A binder for this site on a bacterial DUF1905 domain-containing protein faces two kinds of chemistry at once. The strands expose tryptophan and phenylalanine rings, which offer a broad nonpolar surface, while a neighbouring glycine-rich loop carries a lysine whose charge is costly to remove from water.

The target sequence is: MLVRFTAPLWLWQGKGAWHFITLPEDESQVIRLAVPRKGWGSVRVTATIGESRWQTSIFPDTRRNAYLLPVKAAIRKAEALAVGAAVDVSLSLDL

The starting design, an antibody Fv, is: VH: EVQLVESGGGLVQPGGSLRLSCAASGFTSFIYTVNWVRQAPGKGLEWVGQIRVLVNTATTHYAESVKGRFTISRDDSKNSLYLQMNSLKTEDTAVYYCARLDLLPTDQEYWGQGTTVTVSS VL: DIVMTQTPLSLSVTPGQPASISCKSSQSVLHSNGITYLNWVLQKPGQSPQRLIYEVSNRASGVPDRFSGSGSGTDFTLKISRVEAEDVGVYYCMQDLETTTFGQGTKLEIK

Computed backbone of the complex, before any changes:
Amino acid sequence: MLVRFTAPLWLWQGKGAWHFITLPEDESQVIRLAVPRKGWGSVRVTATIGESRWQTSIFPDTRRNAYLLPVKAAIRKAEALAVGAAVDVSLSLDL
Amino acid sequence: EVQLVESGGGLVQPGGSLRLSCAASGFTSFIYTVNWVRQAPGKGLEWVGQIRVLVNTATTHYAESVKGRFTISRDDSKNSLYLQMNSLKTEDTAVYYCARLDLLPTDQEYWGQGTTVTVSS
Amino acid sequence: DIVMTQTPLSLSVTPGQPASISCKSSQSVLHSNGITYLNWVLQKPGQSPQRLIYEVSNRASGVPDRFSGSGSGTDFTLKISRVEAEDVGVYYCMQDLETTTFGQGTKLEIK
Repeated sequence: MLVRFTAPLWLWQGKGAWHFITLPEDESQVIRLAVPRKGWGSVRVTATIGESRWQTSIFPDTRRNAYLLPVKAAIRKAEALAVGAAVDVSLSLDL
Repeated sequence: EVQLVESGGGLVQPGGSLRLSCAASGFTSFIYTVNWVRQAPGKGLEWVGQIRVLVNTATTHYAESVKGRFTISRDDSKNSLYLQMNSLKTEDTAVYYCARLDLLPTDQEYWGQGTTVTVSS
Repeated sequence: DIVMTQTPLSLSVTPGQPASISCKSSQSVLHSNGITYLNWVLQKPGQSPQRLIYEVSNRASGVPDRFSGSGSGTDFTLKISRVEAEDVGVYYCMQDLETTTFGQGTKLEIK
């Protein structure tokens, strides 16, 4: 299953810090309906941004009714991603 | 909506062991802090320990009074957190609550109903 | 450990009158992210604790606007503008900067 979208990179700052991309609501719903919920509801994906491809998970966020994609520093550096930038993302789910 | 339910309390002899469970639902699975808090009969609230999850890392901290005896863990497949209590003392007699302090805001319940542990001969 | 000291430890209030509870921390509870991790928790008789105020002054969902929190540095205050019968219970200040500590509690009674 392949899901593609464009969304902004944002920074969460609490007692730690992480960068996320919020999946749009429609793409989140497609994934939610296609994937059986297990445990906390995280879903393993292979993410592609630009030339970077890596394995990670997306996490449900009930406040946004959407999934969040965490984007580690190595990917942000390799792809020169900045907070607020629109990012083209491709997610591959092994169903 | 966040919901927390404690279970596993009971009567145990000094030196015994007990495992408490905190079943969680509506939880953001990748950034959260859950605390275990206890209240001895007629006393105030006392922090026991916590687990803090930040995406790929989980860290635990414990009150000095329980360090080395209590262990907090999680089972993501069961939406559950655990407090393993070993070498129990009569001073550990209390109602035990699990309470979530999210690093992401929610407007749901942050405290469970509590489960009672009695350590007595 | 950060010690939280509440005053008074007991209040008896006529319905409709204001109440004020002070909390002093032994050291700063300000995080490098700019947030002060100071909370107020209410335990009503026979109930689990519930959060009233987080980050000094933000009311939790469903908390009436007669409750307000304020303060800075190491000195914090919870105010109830008009006490109602449902407000009885024990009020705790609580810091959760890195670990968590509670004040001794303030028992609020209706006179």

All effects on binding described here, like the structures behind them, are computed predictions and not laboratory measurements. Binder residues carry H: or L: for the heavy or light chain, target residues have no prefix, and numbering runs sequentially along each chain. Each candidate is made from and compared with the current lead, initially the starting design.

The first candidate is H:Y32L/L:N33R. In CDR-H1, H:Y32 only grazes W40, while L:N33 in CDR-L1 hydrogen-bonds to the backbone of G14. The result is a large predicted loss, with no reliable placement on the target. Arginine may be too long to reproduce that hydrogen bond, and it brings positive charge near K15.

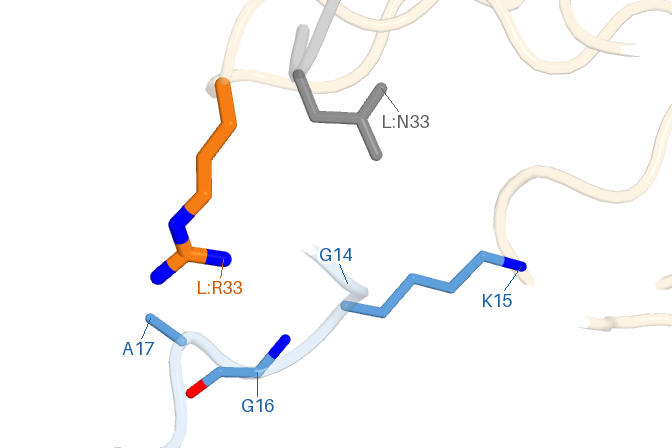
L:N33R is shown near G14 and K15, with the old side chain gray, the new one orange and target residues blue. The close-ups each come from a single predicted structure, whose polar contacts are dashed; some don't hold up in repeat predictions, and the text doesn't count them.

H:Y32 and L:N33 stay as they were in L:H31G/L:L97K, which replaces a CDR-L1 histidine resting against K15 and a CDR-L3 leucine just reaching it. Predicted binding is reduced, and the bound geometry is uncertain. Lost packing and repulsion between lysines are both plausible causes.

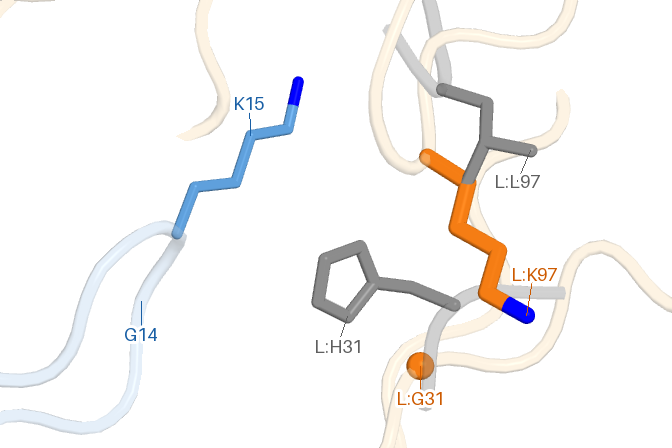
L:H31G and L:L97K are shown beside G14 and K15.

H:T33E/H:T57S changes threonines in CDR-H1 and CDR-H2, neither in steady contact with the target. This pair is predicted to improve binding and becomes the current lead. H:E33 forms a salt bridge with K15, whereas H:S57 still has no stable partner. Elsewhere, H:L104 gains contact with F20 and H:F27 loses W40. The new charge pair is the likeliest explanation, although neither edit is tested alone.

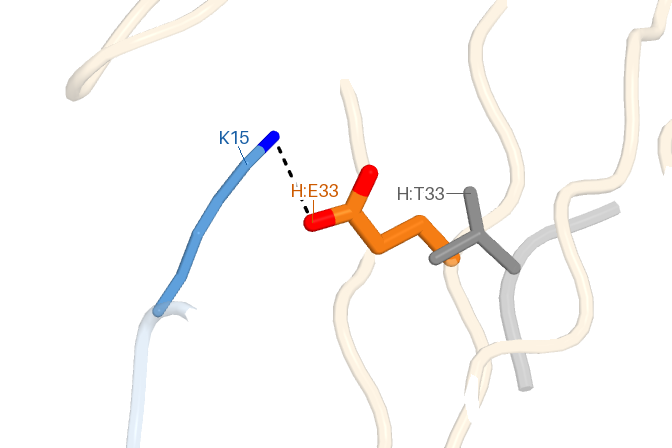
H:T33E is shown with K15.

In H:P105D/L:H31D, aspartates replace a CDR-H3 proline lying against D61 and R63 and the histidine beside K15. Predicted binding is sharply reduced, and no dependable pose emerges. H:D105 may repel D61 or loosen a loop that proline restrains; an extra acid near K15 is apparently no guarantee of benefit.

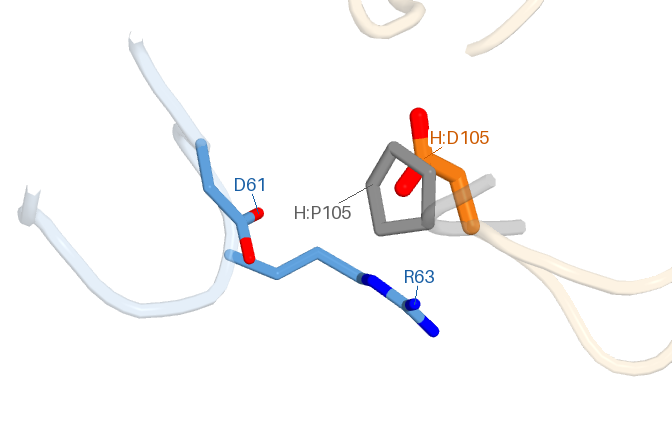
H:P105D is shown beside D61 and R63.

H:L54V/H:L103Y alters a CDR-H2 leucine that brushes W12, G16 and W18, and a CDR-H3 leucine seated on W12. The edits bring a predicted loss. H:V54 packs against W18 and H:Y103 still meets W12, so the contacts do not explain the decline.

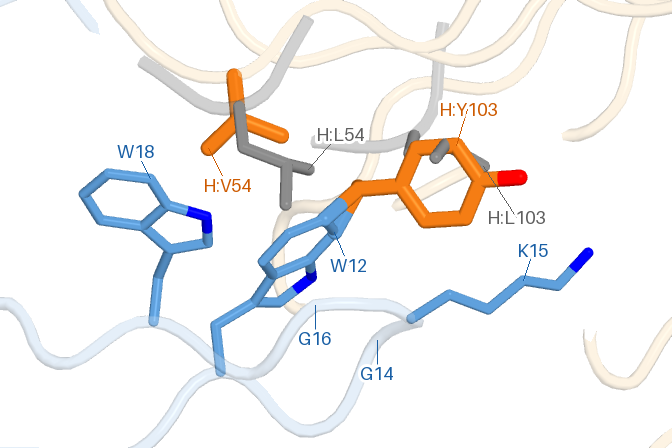
H:L54V and H:L103Y are shown among W12, K15 and W18.

H:V55I/L:N33L enlarges a CDR-H2 valine nestled among W18, F20, F59 and P70, and replaces the asparagine bonded to G14. It is predicted to impair binding severely, leaving the new contacts unresolved. A leucine side chain cannot hydrogen-bond to G14, which offers a reason, but this pair cannot separate the two effects.

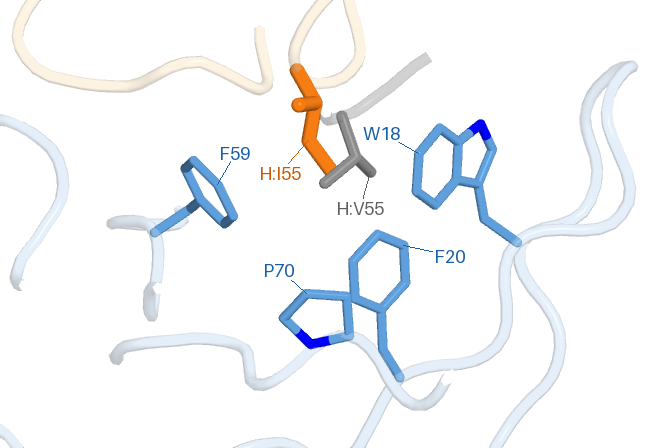
H:V55I is shown with W18, F20, F59 and P70.

H:N56S/L:Y37I edits a CDR-H2 asparagine at the fringe of W18 and a CDR-L1 tyrosine lying against K15. A large predicted loss follows, without a credible bound arrangement. An aromatic ring can shelter a lysine side chain, and isoleucine probably lacks the reach and flat face to do so here.

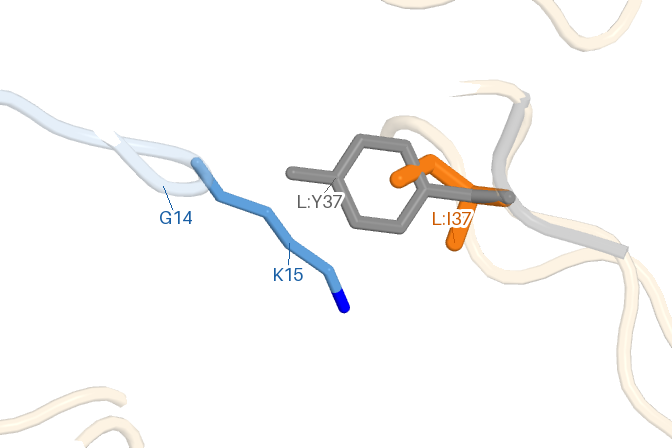
L:Y37I is overlaid on the earlier design's pose beside G14 and K15.

L:N33T/L:D96Q changes the asparagine bonded to G14 together with a CDR-L3 aspartate that holds K15 through a salt bridge and a backbone hydrogen bond. Predicted binding is greatly reduced, and the complex is poorly defined. Glutamine gives up the negative charge, while the shorter threonine may not reach G14.

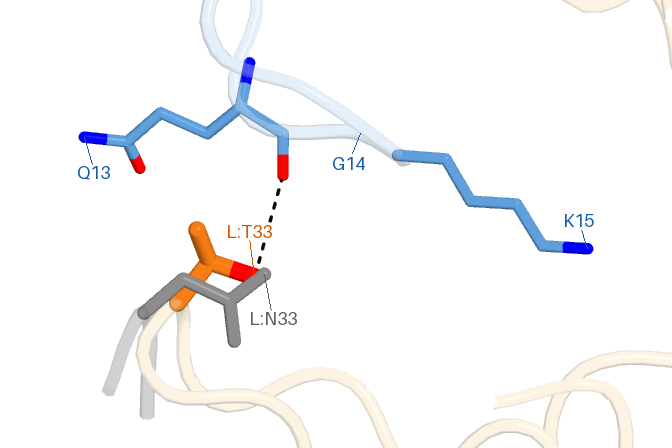
L:N33T is shown near Q13, G14 and K15.

H:I31Y/H:R52W places aromatic rings in CDR-H1, where isoleucine contacts W12 and F20, and in CDR-H2, where arginine lies against K15 despite their like charges. The candidate is predicted to impair binding. The pose shifts: H:Y31 keeps W12 but not F20, and H:W52 meets K15. H:A24 and H:F27 reach W40 and H:F30 reaches W12, while H:L104 leaves F20 and H:T106 leaves R63. Poorer coverage of F20 may outweigh any relief of repulsion.

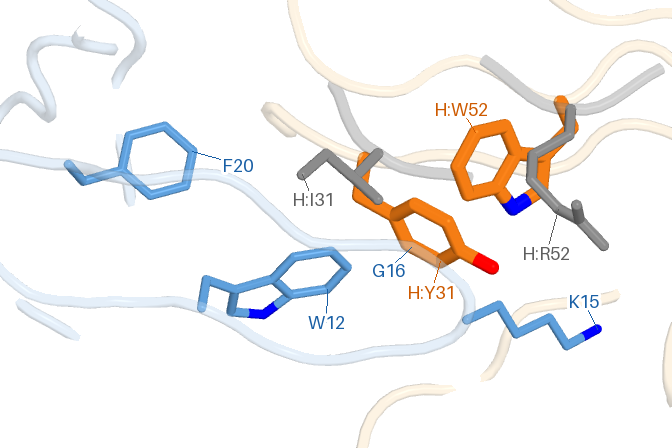
H:I31Y and H:R52W are shown with W12, K15 and F20.

H:E33G/L:Y37V replaces both the glutamate paired with K15 and the tyrosine alongside that lysine. The predicted loss is large, and the binder has no trustworthy placement. K15 presumably loses charge compensation and cover together.

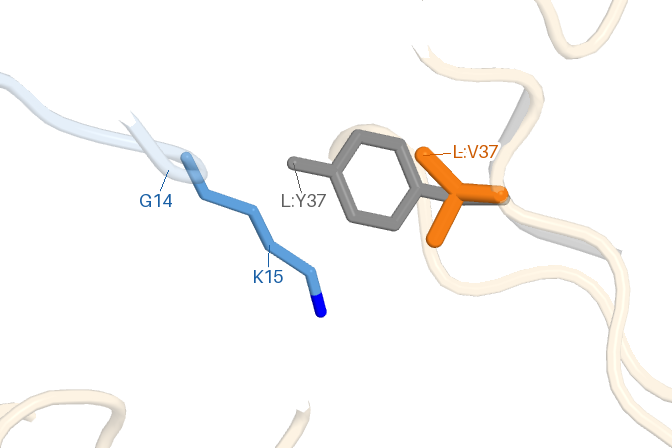
L:Y37V is superimposed on the earlier design's pose near G14 and K15.

H:N56W/L:Y37L returns to the asparagine skimming W18 and the tyrosine against K15. Predicted binding falls steeply, with no clear pose. Tryptophan may crowd the strand surface, but isoleucine, valine and leucine at L:37 have now all accompanied large losses, suggesting that the tyrosine matters.

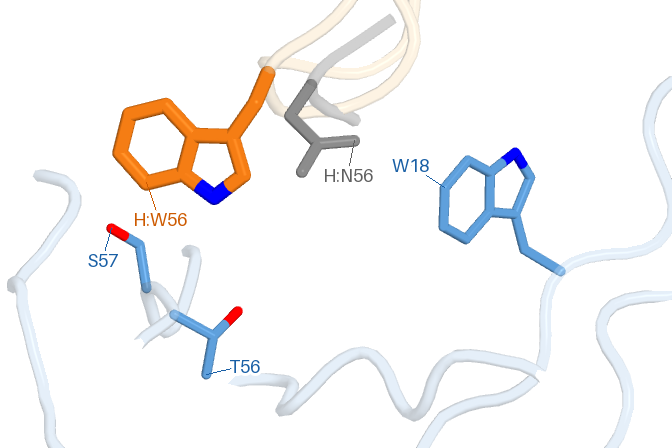
H:N56W is shown beside W18, T56 and S57.

In H:F30Y/H:L104F, the original CDR-H1 phenylalanine contacts F20, F59 and L68, and the CDR-H3 leucine contacts W12 and F20. These edits are predicted to impair binding strongly. New contacts cannot be assigned, though a buried hydroxyl or crowding around F20 could be responsible.

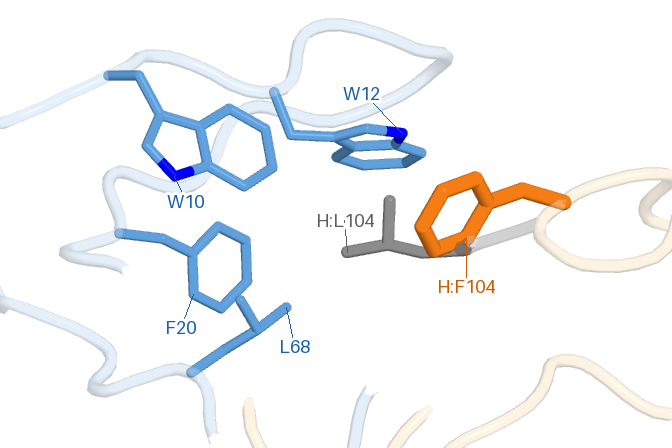
H:L104F is laid onto the earlier design's pose among W10, W12, F20 and L68.

H:F30H/H:V55L edits the same phenylalanine and the valine that shares F20 and F59 with it. The outcome is a large predicted loss and an unsettled pose. Histidine may be too polar for this patch, and leucine, branching farther from the backbone than valine, may fit it poorly.

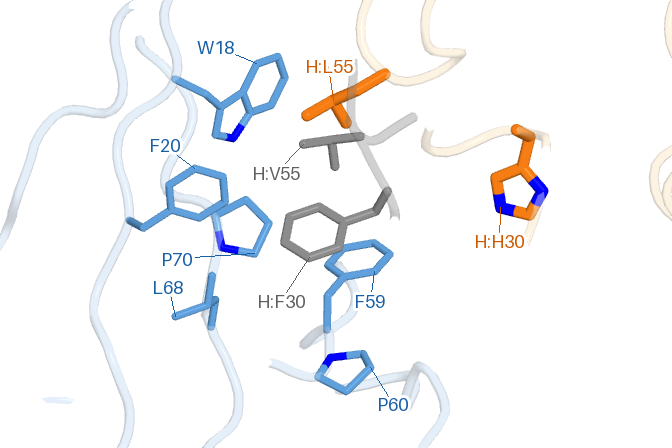
H:F30H and H:V55L are overlaid on the earlier design's pose near W18, F20, F59 and L68.

H:R52Y/H:L104V exchanges the arginine next to K15 and shortens the leucine on W12 and F20. Predicted binding is heavily reduced, with no reliable complex to inspect. Valine may fall short of the rings, and once again a candidate without the seemingly unfavourable arginine fares worse.

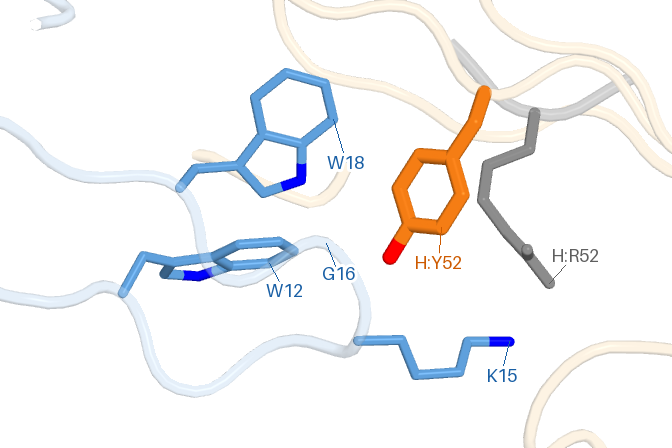
H:R52Y is shown near W12, K15 and W18.

H:T28V/H:L103P changes a CDR-H1 threonine in glancing contact with P60 and the leucine seated on W12. It gives a large predicted loss and no convincing pose. Proline could distort CDR-H3 and uncover W12, although removal of the threonine hydroxyl may also contribute.

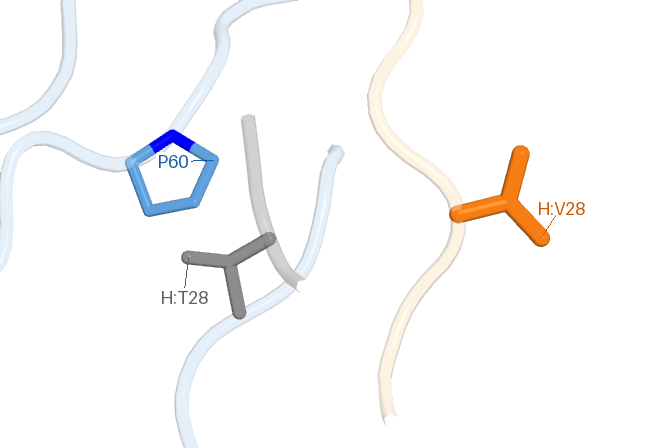
H:T28V is placed on the earlier design's pose beside P60.

H:F30M/H:V55I revisits the phenylalanine on F20, F59 and L68 and the valine among W18, F20, F59 and P70. Predicted binding is greatly improved, and this candidate becomes the current lead. H:M30 lies against S57 and F59, H:I55 retains the valine's partners, H:T28 settles onto P60, and H:L104 reaches L68. Flexible methionine may make room for isoleucine to fill the patch more closely. Since H:V55I also appears in the loss with L:N33L, its effect probably either depends on its neighbours or is masked there by the light-chain edit.

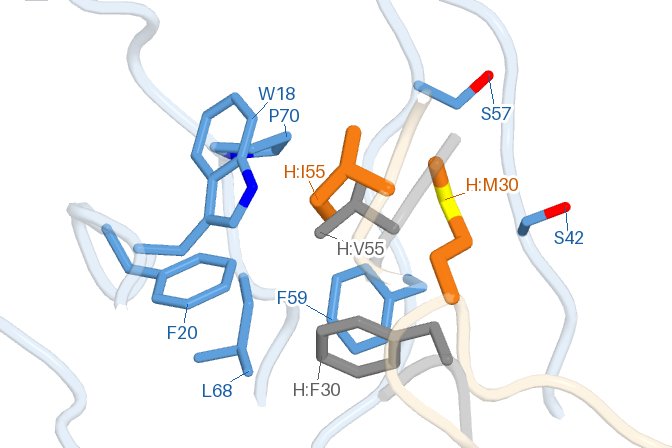
H:F30M and H:V55I are shown among W18, F20, S57, F59 and P70.

H:T28I/H:E33I replaces the threonine now resting on G41 and P60 and the glutamate paired with K15. The predicted loss is large, and the interface cannot be modelled with confidence. Isoleucine cannot form the salt bridge, a likely cause that agrees with the candidate containing H:E33G, though extra bulk at H:28 may add to it.

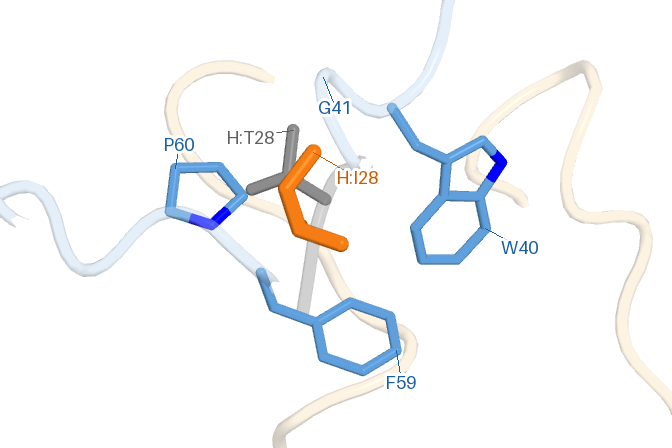
H:T28I is shown near W40, G41, F59 and P60.

The best design overall carries H:F30M/H:T33E/H:V55I/H:T57S, with a confidently modelled interface and a large predicted gain over the start.

Its sequence is: VH: EVQLVESGGGLVQPGGSLRLSCAASGFTSMIYEVNWVRQAPGKGLEWVGQIRVLINSATTHYAESVKGRFTISRDDSKNSLYLQMNSLKTEDTAVYYCARLDLLPTDQEYWGQGTTVTVSS VL: DIVMTQTPLSLSVTPGQPASISCKSSQSVLHSNGITYLNWVLQKPGQSPQRLIYEVSNRASGVPDRFSGSGSGTDFTLKISRVEAEDVGVYYCMQDLETTTFGQGTKLEIK

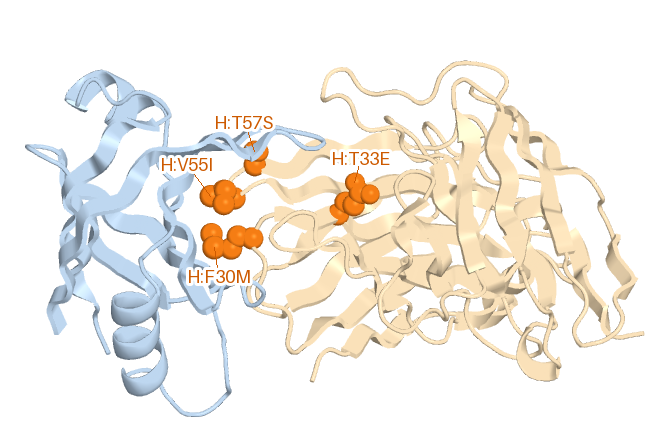
The whole final complex is shown with the target pale blue, the binder pale orange and side chains that differ from the start as orange spheres.

At the target's loop, the predictions favor acids from both chains, H:E33 and L:D96, around K15, with an aromatic wall at L:Y37 and a small amide at L:N33 for the G14 backbone. L:H31 and H:R52 are best retained on this evidence, despite the arginine's charge. On the strands, they favor nonaromatic hydrophobic side chains: H:I31, H:L54, H:L103 and H:L104 around W12, flexible H:M30 against F59, and β-branched H:I55 among W18, F20, F59 and P70. H:T28 and H:P105 cover the edge at P60 and D61.

Because every edit comes paired with another, these preferences remain inferences. They argue against adding rings to the positions facing the target's aromatics, placing polar groups at H:30, adding or removing proline in CDR-H3, and stripping the G14 and K15 loop of its charged, aromatic or hydrogen-bonding partners.